# Reading a nanobody interface on an acylphosphatase

The starting design is a 115-residue nanobody (VHH) modelled against an acylphosphatase from Flavobacteriales. Every structure and every effect on binding described here is predicted by computer, not measured.

Target sequence: MKSQKIKVRGTVQGVYFRKYTQAKAEELKLKGWVANRLDGSVDILAMGDSDTLEQFKKWLWTGSPGSMVGSVAAEETNPQELEGFSIIDTF

Starting nanobody: QVQLVESGGALVQPGGSLRLSCAASGFTVYTYNMRWYRQAPGKEREWVAGMKPPTGFTSYEDSVKGRFTISRDDARNTVYLQMNSLKPEDTAVYYCNVYIDRQYWGQGTQVTVSS

In silico complex, binder last:
């Protein structure tokens, strides 16, 4: 199991991006969360196998219908004990 | 093979206008998200504008909203960036971009806004 912290920038808030991200992560059976950040970006924690994480990151470039993703930056992080994939509050 | 060729960059005065072109081959521009980025000296490349299929929905970075317009000509397989009310801070190399299986970039076109 791999864990990645991902920052997404672009037009990604106010466009249902978190809801679509949760749906895609659940389809891929990833664990983690997605949150808006105060600077307009979206942060994601995604945990799963390496191939599935690569598919997920490719999908992030598509995003929700109303979004326009301009960058996707990922870094490896320590796995957490989490169930499912949640939308969490802005932080 | 995917190719993107930018053109139209020039030296212009503040308040001026330019139209950049991105001629594409190896794919059709109406099928994929088409994006413009820019890179100023000593800075990271940053997203500027994008156009999303199938409707051609457009979106812009805040600093260019109302001044820049992305558009496309499907018959010529070309994407444009109309830049109005240019400011010195718009000085950069402008790149056309598409994500298909990976990121594809053109060579860029230099825009300089200076008195």
């Amino acid at each position: 199991m791999k864990s990645q912290k991902i920052k997404v920038r672009g037009t990604v808030q106010g466009v249902y991006f978190r809801k679509y991200t949760q749906a895609k992560a659940e389809e891929l059976k990833l664990k983690g969360w997605v949150a808006n950040r105060l600077d307009g970006s979206v942060d994601i924690l995604a945990m799963g196998d390496s191939d599935t994480l690569e598919q997920f990151k490719k999908w992030l470039w598509t995003g929700s219908p109303g979004s326009m993703v301009g960058s996707v930056a990922a870094e490896e992080t320590n796995p957490q004990e989490l169930e499912g994939f949640s939308i969490i509050d802005t932080f | 093979q995917v190719q993107l060729v930018e053109s139209g960059g020039a030296l212009v005065q503040p308040g001026g206008s330019l139209r950049l072109s991105c001629a594409a081959s190896g794919f059709t521009v109406y099928t994929y998200n088409m994006r413009w980025y820019r890179q100023a000296p000593g800075k990271e490349r940053e997203w500027v504008a994008g156009m999303k299929p199938p409707t051609g929905f457009t979106s812009y970075e805040d600093s260019v909203k109302g001044r820049f317009t992305i558009s496309r000509d499907d018959a010529r397989n070309t994407v444009y960036l109309q830049m109005n009310s240019l400011k010195p801070e718009d000085t950069a190399v402008y790149y056309c971009n598409v994500y298909i299986d990976r990121q594809y970039w053109g060579q860029g076109t230099q825009v300089t806004v200076s008195s």

Residues are numbered sequentially along each chain, not by an antibody scheme. The nanobody sits across a stretch of the target running from helix residue W61, through a loop, into the strand that carries M68, V69 and G70.

In CDR1, R35 hydrogen-bonds to the backbone of target W61 and V69 and packs against W61 and M68. Framework Y37 bonds to the backbone of target G70, while W47 covers target G10, M68 and G70. In CDR2, K52 bonds to the target loop's backbone, F57 rests on target G66, and S59 bonds to target T11. From CDR3, Y99 and Q103 lean on target W61.

Each variant carries one or more swaps in the nanobody and is compared with the template, the best design up to that point.

## 1. P54F

P54 in CDR2 has no steady contact with the target. With phenylalanine in its place, the score is essentially unchanged, and the starting design remains the template. The new ring finds no lasting partner either, which probably explains why so different a side chain matters so little.

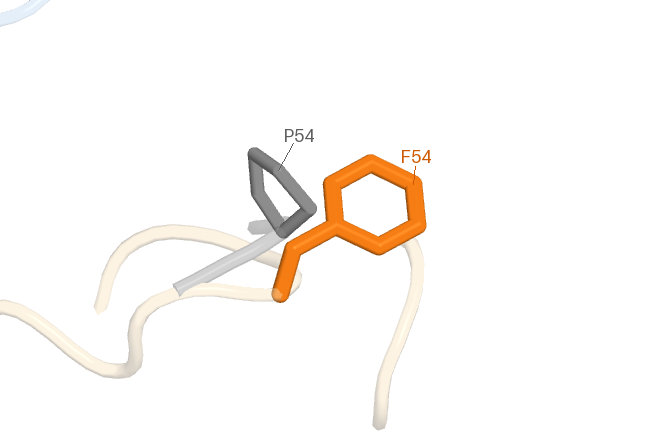
P54F, with the old side chain in gray and the new in orange; target residues, blue in these close-ups, are too distant to appear here. Dashes in these pictures mark polar contacts in a single prediction; the text follows the consensus of the predictions, so the two can differ.

## 2. P54F/Y99F

This variant pairs the swap at the non-contacting P54 with removal of the hydroxyl from Y99, which packs against target W61. The predicted effect is positive, and P54F/Y99F becomes the template.

F99 keeps W61 and adds packing against target K58, while nanobody N33 comes to rest on target M68. F54 still has no steady contact. Since P54F alone was neutral, Y99F is the likely source of the gain, though it is not tested alone. A plain ring may fit better between the tryptophan and the hydrocarbon part of the lysine.

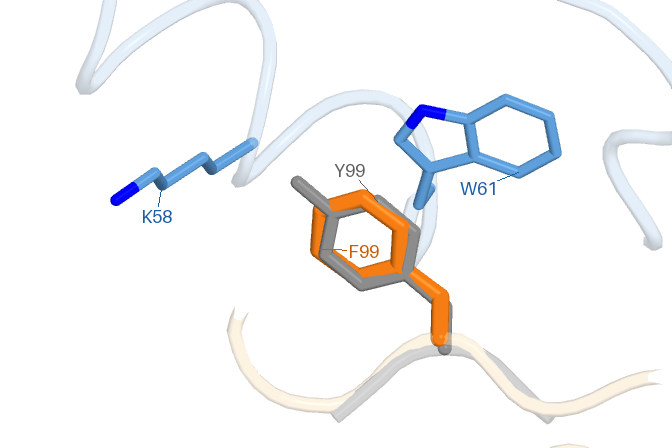
Y99F beside target K58 and W61.

## 3. S59G

S59 hydrogen-bonds to target T11 and packs against M68; glycine removes its side chain. The variant is inferior by the score and is dropped.

G59 only grazes those two residues. Packing also disappears between nanobody N33 and R35 and target M68, and between nanobody Y37 and target G70. The small serine therefore seems to help seat the surrounding interface.

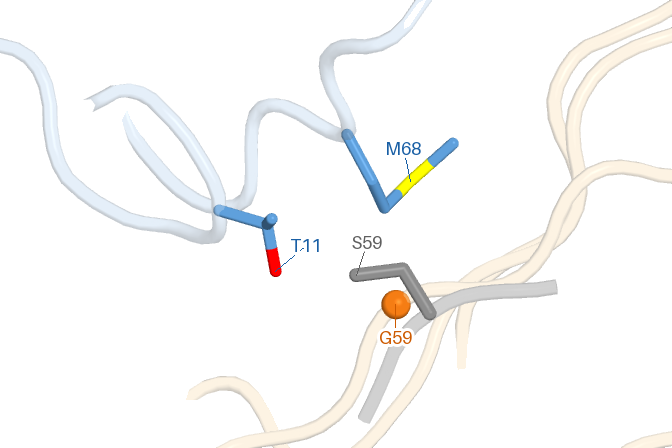
S59G with target T11 and M68.

## 4. F99D

Aspartate replaces the ring that lies against target K58 and W61. The modelled interface deteriorates sharply, so F99 stays.

D99 forms a salt bridge with K58, and the backbone of nanobody I100 gains a hydrogen bond to the same lysine. However, position 99 no longer packs on W61, and nanobody N33 loses target M68. Charged groups pay a price for shedding water, and the new polar contacts apparently cannot make up for the lost aromatic packing.

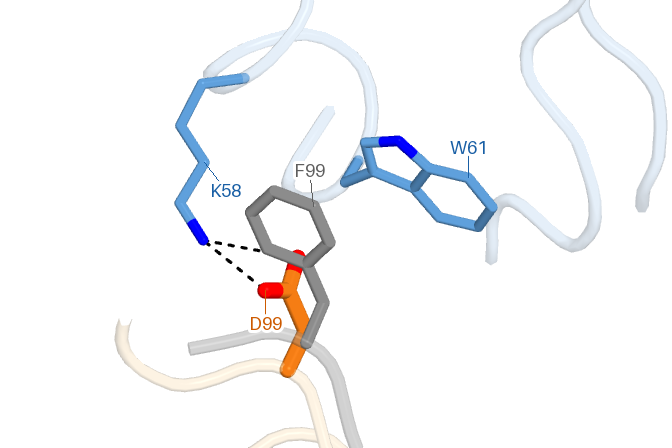
F99D next to target K58 and W61.

## 5. N33I/F57T

N33 in CDR1 packs against target M68, and F57 in CDR2 now just brushes target G66. Swapping them for isoleucine and threonine has a strongly negative predicted effect, and the template is kept.

The model can no longer place the nanobody with confidence, leaving no new contacts to interpret. A branched side chain might crowd position 33, but either swap could be responsible.

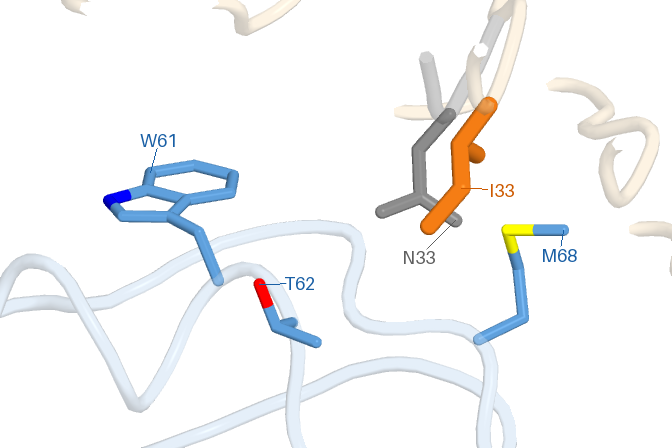
N33I near target W61, T62 and M68.

## 6. Q103E

Q103 in CDR3 packs against target W61. Glutamate has almost the same shape but carries a negative charge. By the score this variant is far inferior, and it is discarded.

No reliable pose emerges. One possibility is that a charged group is poorly accommodated beside the tryptophan, where the neutral amide fits.

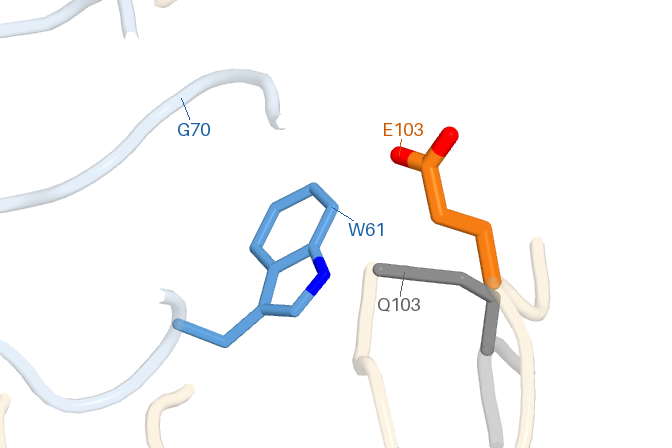
Q103E with target W61 and G70.

## 7. F99Y/D101Y

Here F99, which contacts target K58 and W61, regains its hydroxyl, and D101, which skims K58, becomes tyrosine. The modelled interface deteriorates, and neither swap is kept.

Y99 packs on W61 alone, Y101 finds no steady partner, and nanobody N33 loses target M68. This reverses the contact gains of variant 2 and fits a preference for phenylalanine at 99, although D101Y may share the blame.

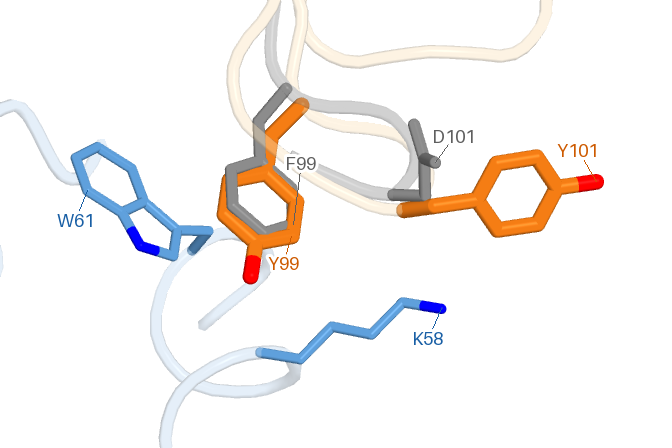
F99Y/D101Y beside target K58 and W61.

## 8. N33S

Serine shortens N33, the CDR1 residue resting on target M68. The predicted effect is neutral, and the template keeps its asparagine.

S33 makes only glancing contact with M68. That piece of packing thus seems to contribute little by itself, and a smaller polar residue is tolerated.

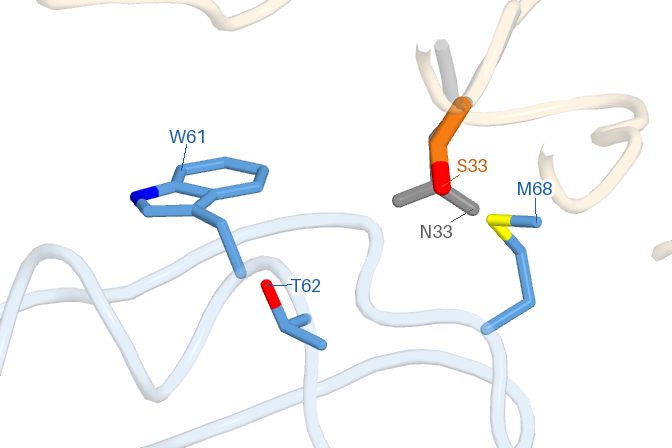
N33S with target W61, T62 and M68.

## 9. F57R/S59D

Two charges enter CDR2. Arginine replaces F57, which lightly touches target G66, and aspartate replaces S59, the partner of target T11 and M68. The pair is markedly inferior by the score and is not retained.

The nanobody's placement becomes uncertain. Aspartate could disturb the serine's hydrogen bond and bring charge against the methionine, but its effect cannot be separated from that of the arginine.

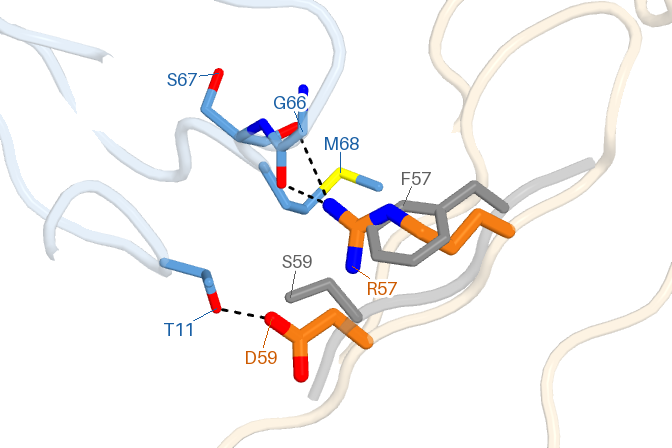
F57R/S59D with target T11, G66, S67 and M68.

## 10. K52Y/F57E

K52 hydrogen-bonds to the backbone of target T62, S64 and S67 and packs against P65 and M68, whereas F57 only grazes G66. With tyrosine and glutamate at these positions, the modelled interface deteriorates severely. The template stands.

The variant has no dependable pose. A lysine ammonium group can donate hydrogen bonds to several carbonyls at once, which tyrosine cannot. That loss is a plausible cause, though F57E may contribute.

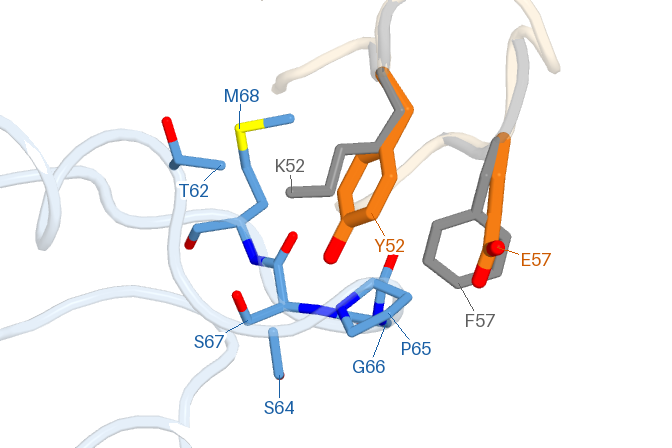
K52Y/F57E laid onto the earlier design's pose, with target T62, S64, P65, G66, S67 and M68.

## 11. Q103Y

An aromatic ring replaces the glutamine that leans on target W61. The predicted effect is strongly negative, so Q103 remains.

The model settles on no trustworthy arrangement. Since neutral tyrosine and charged glutamate both fare badly, charge cannot be the whole explanation. The site may need glutamine's particular combination of size and polarity.

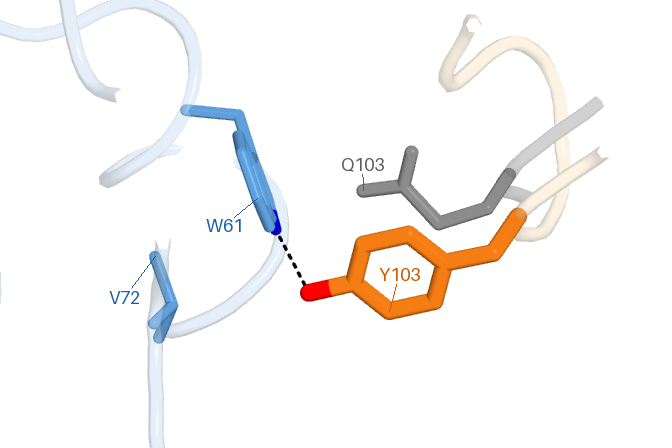
Q103Y near target W61 and V72.

## 12. G50W/M51F

G50 and M51 in CDR2 each make marginal contact with target M68. Tryptophan and phenylalanine at these positions leave the variant far inferior by the score, and it is set aside.

The complex cannot be modelled with confidence. The added bulk may obstruct the approach to M68 or distort CDR2, and the result does not show which ring matters more.

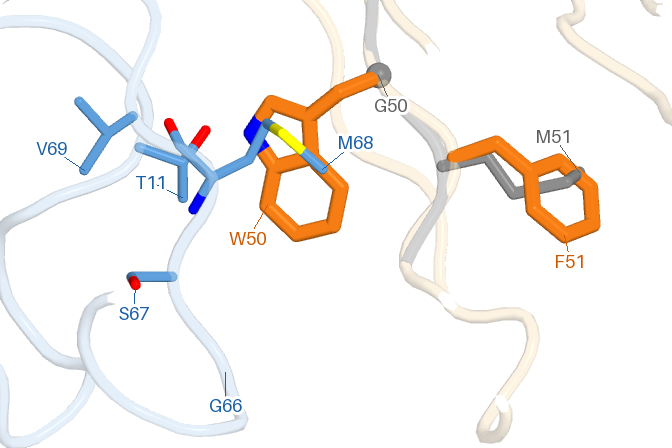
G50W/M51F laid onto the earlier design's pose, with target T11, G66, S67, M68 and V69.

## 13. D101E/Q103V

D101, at the fringe of target K58, is lengthened to glutamate, while Q103, against target W61, is shortened to valine. The modelled interface deteriorates greatly, and the template is unchanged.

No credible pose is found. The result agrees with the sensitivity already seen at position 103, although an effect of D101E cannot be excluded.

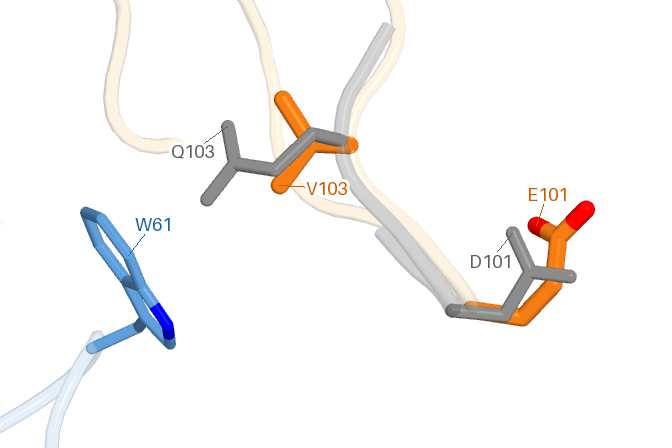
D101E/Q103V laid onto the earlier design's pose, with target W61.

## 14. P53A

Alanine replaces P53, a CDR2 residue with no steady target contact. The variant is superior by the score and becomes the template, now P53A/P54F/Y99F.

A53 has no lasting contact either, but nanobody N33 gains a hydrogen bond to the backbone of target W61. The benefit appears indirect: removing proline's backbone constraint may let CDR2 and neighbouring CDR1 settle differently.

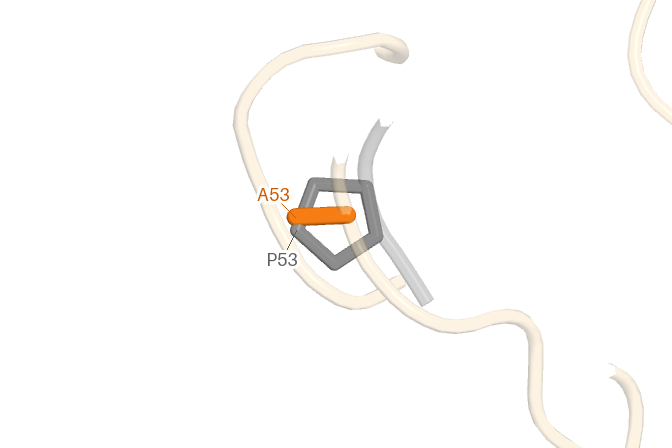
P53A, with no target residue close enough to be drawn.

## 15. G50S

G50, which just reaches target M68, receives a small polar side chain. The predicted effect is heavily negative, and glycine is retained.

Even this modest addition leaves the pose unresolved. Together with variant 12, it suggests that position 50 either has no room for a side chain or needs glycine's backbone freedom.

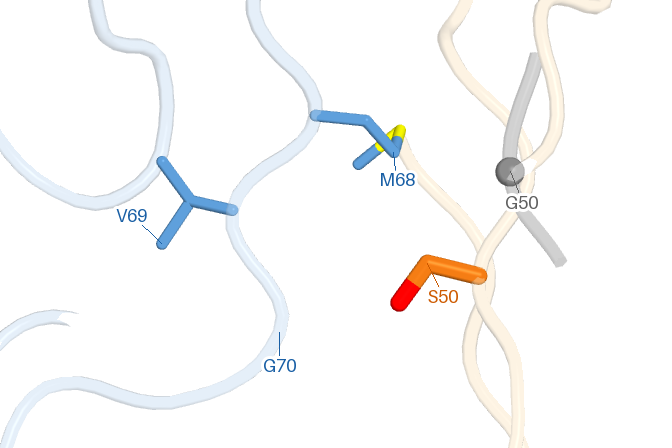
G50S beside target M68, V69 and G70.

## 16. N33R

N33 now bonds to the backbone of target W61 as well as packing against M68. With arginine here, the modelled interface deteriorates drastically, and the swap is rejected.

The nanobody has no well-defined position. Arginine can donate hydrogen bonds, but its long, charged side chain is probably hard to fit where asparagine sits.

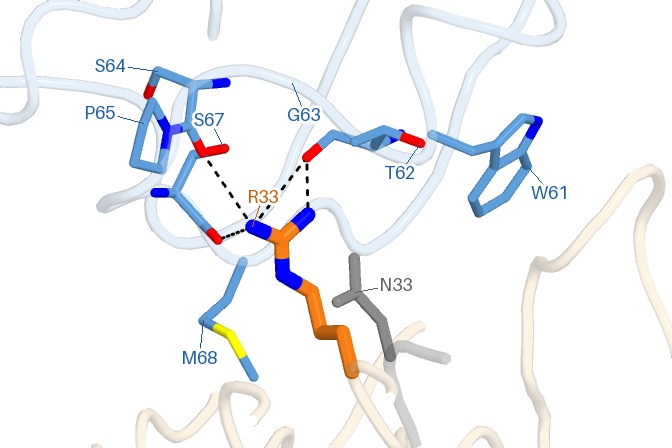
N33R among target W61, T62, G63, S64, P65, S67 and M68.

## 17. N33Y

Tyrosine takes the place of the same asparagine, the partner of target W61 and M68. The score rates it far inferior, so the template keeps N33.

Again the model offers no convincing pose. With serine tolerated on the earlier template, and arginine, tyrosine and the isoleucine-containing variant all faring badly, limited space is the simplest inference.

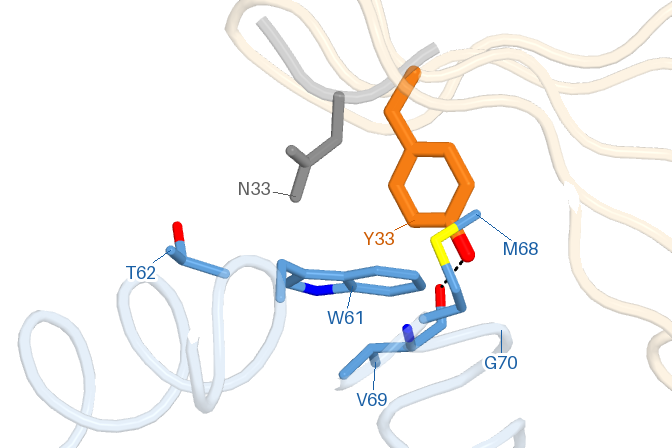
N33Y with target W61, T62, M68, V69 and G70.

## What this target asks of a binder

The best design is variant 14, carrying P53A/P54F/Y99F. It is far superior to the starting design by the score, and its predicted interface is moderately confident.

Final nanobody: QVQLVESGGALVQPGGSLRLSCAASGFTVYTYNMRWYRQAPGKEREWVAGMKAFTGFTSYEDSVKGRFTISRDDARNTVYLQMNSLKPEDTAVYYCNVFIDRQYWGQGTQVTVSS

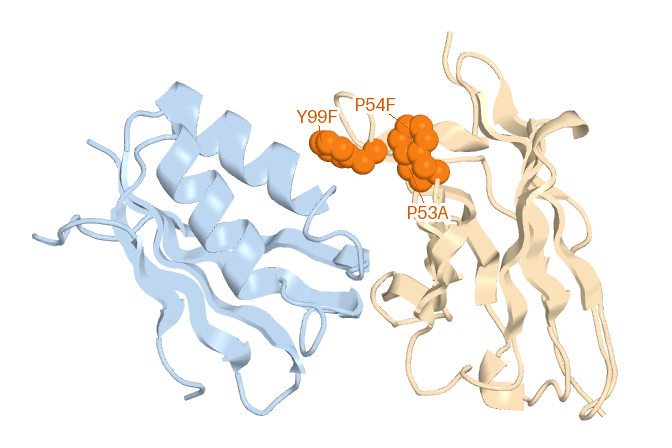
The final complex, with the target in pale blue, the nanobody in pale orange and the side chains that differ from the start as orange spheres.

The predictions favor a binder that packs around target W61 and M68 while hydrogen-bonding to the nearby backbone. Nanobody R35, Y37 and K52 supply most of those backbone bonds, and W47 covers the target strands. Their roles are read mainly from the model, since only K52 is swapped, and never alone.

Beside target W61, the preferred residues are phenylalanine at nanobody position 99, which also reaches target K58, and glutamine at 103. Around target M68, the predictions favor small residues: asparagine or possibly serine at 33, glycine at 50, and serine at 59 to bond with target T11. Away from direct contact, alanine is preferred to proline at 53, while phenylalanine at 54 appears neutral.

The changes to avoid are added bulk at 33 or 50, loss of the serine side chain at 59, replacement of Q103, and trading the ring at 99 for a salt bridge. Every variant that replaces F57 also fares badly, but each carries another swap, so that position's own importance remains unsettled.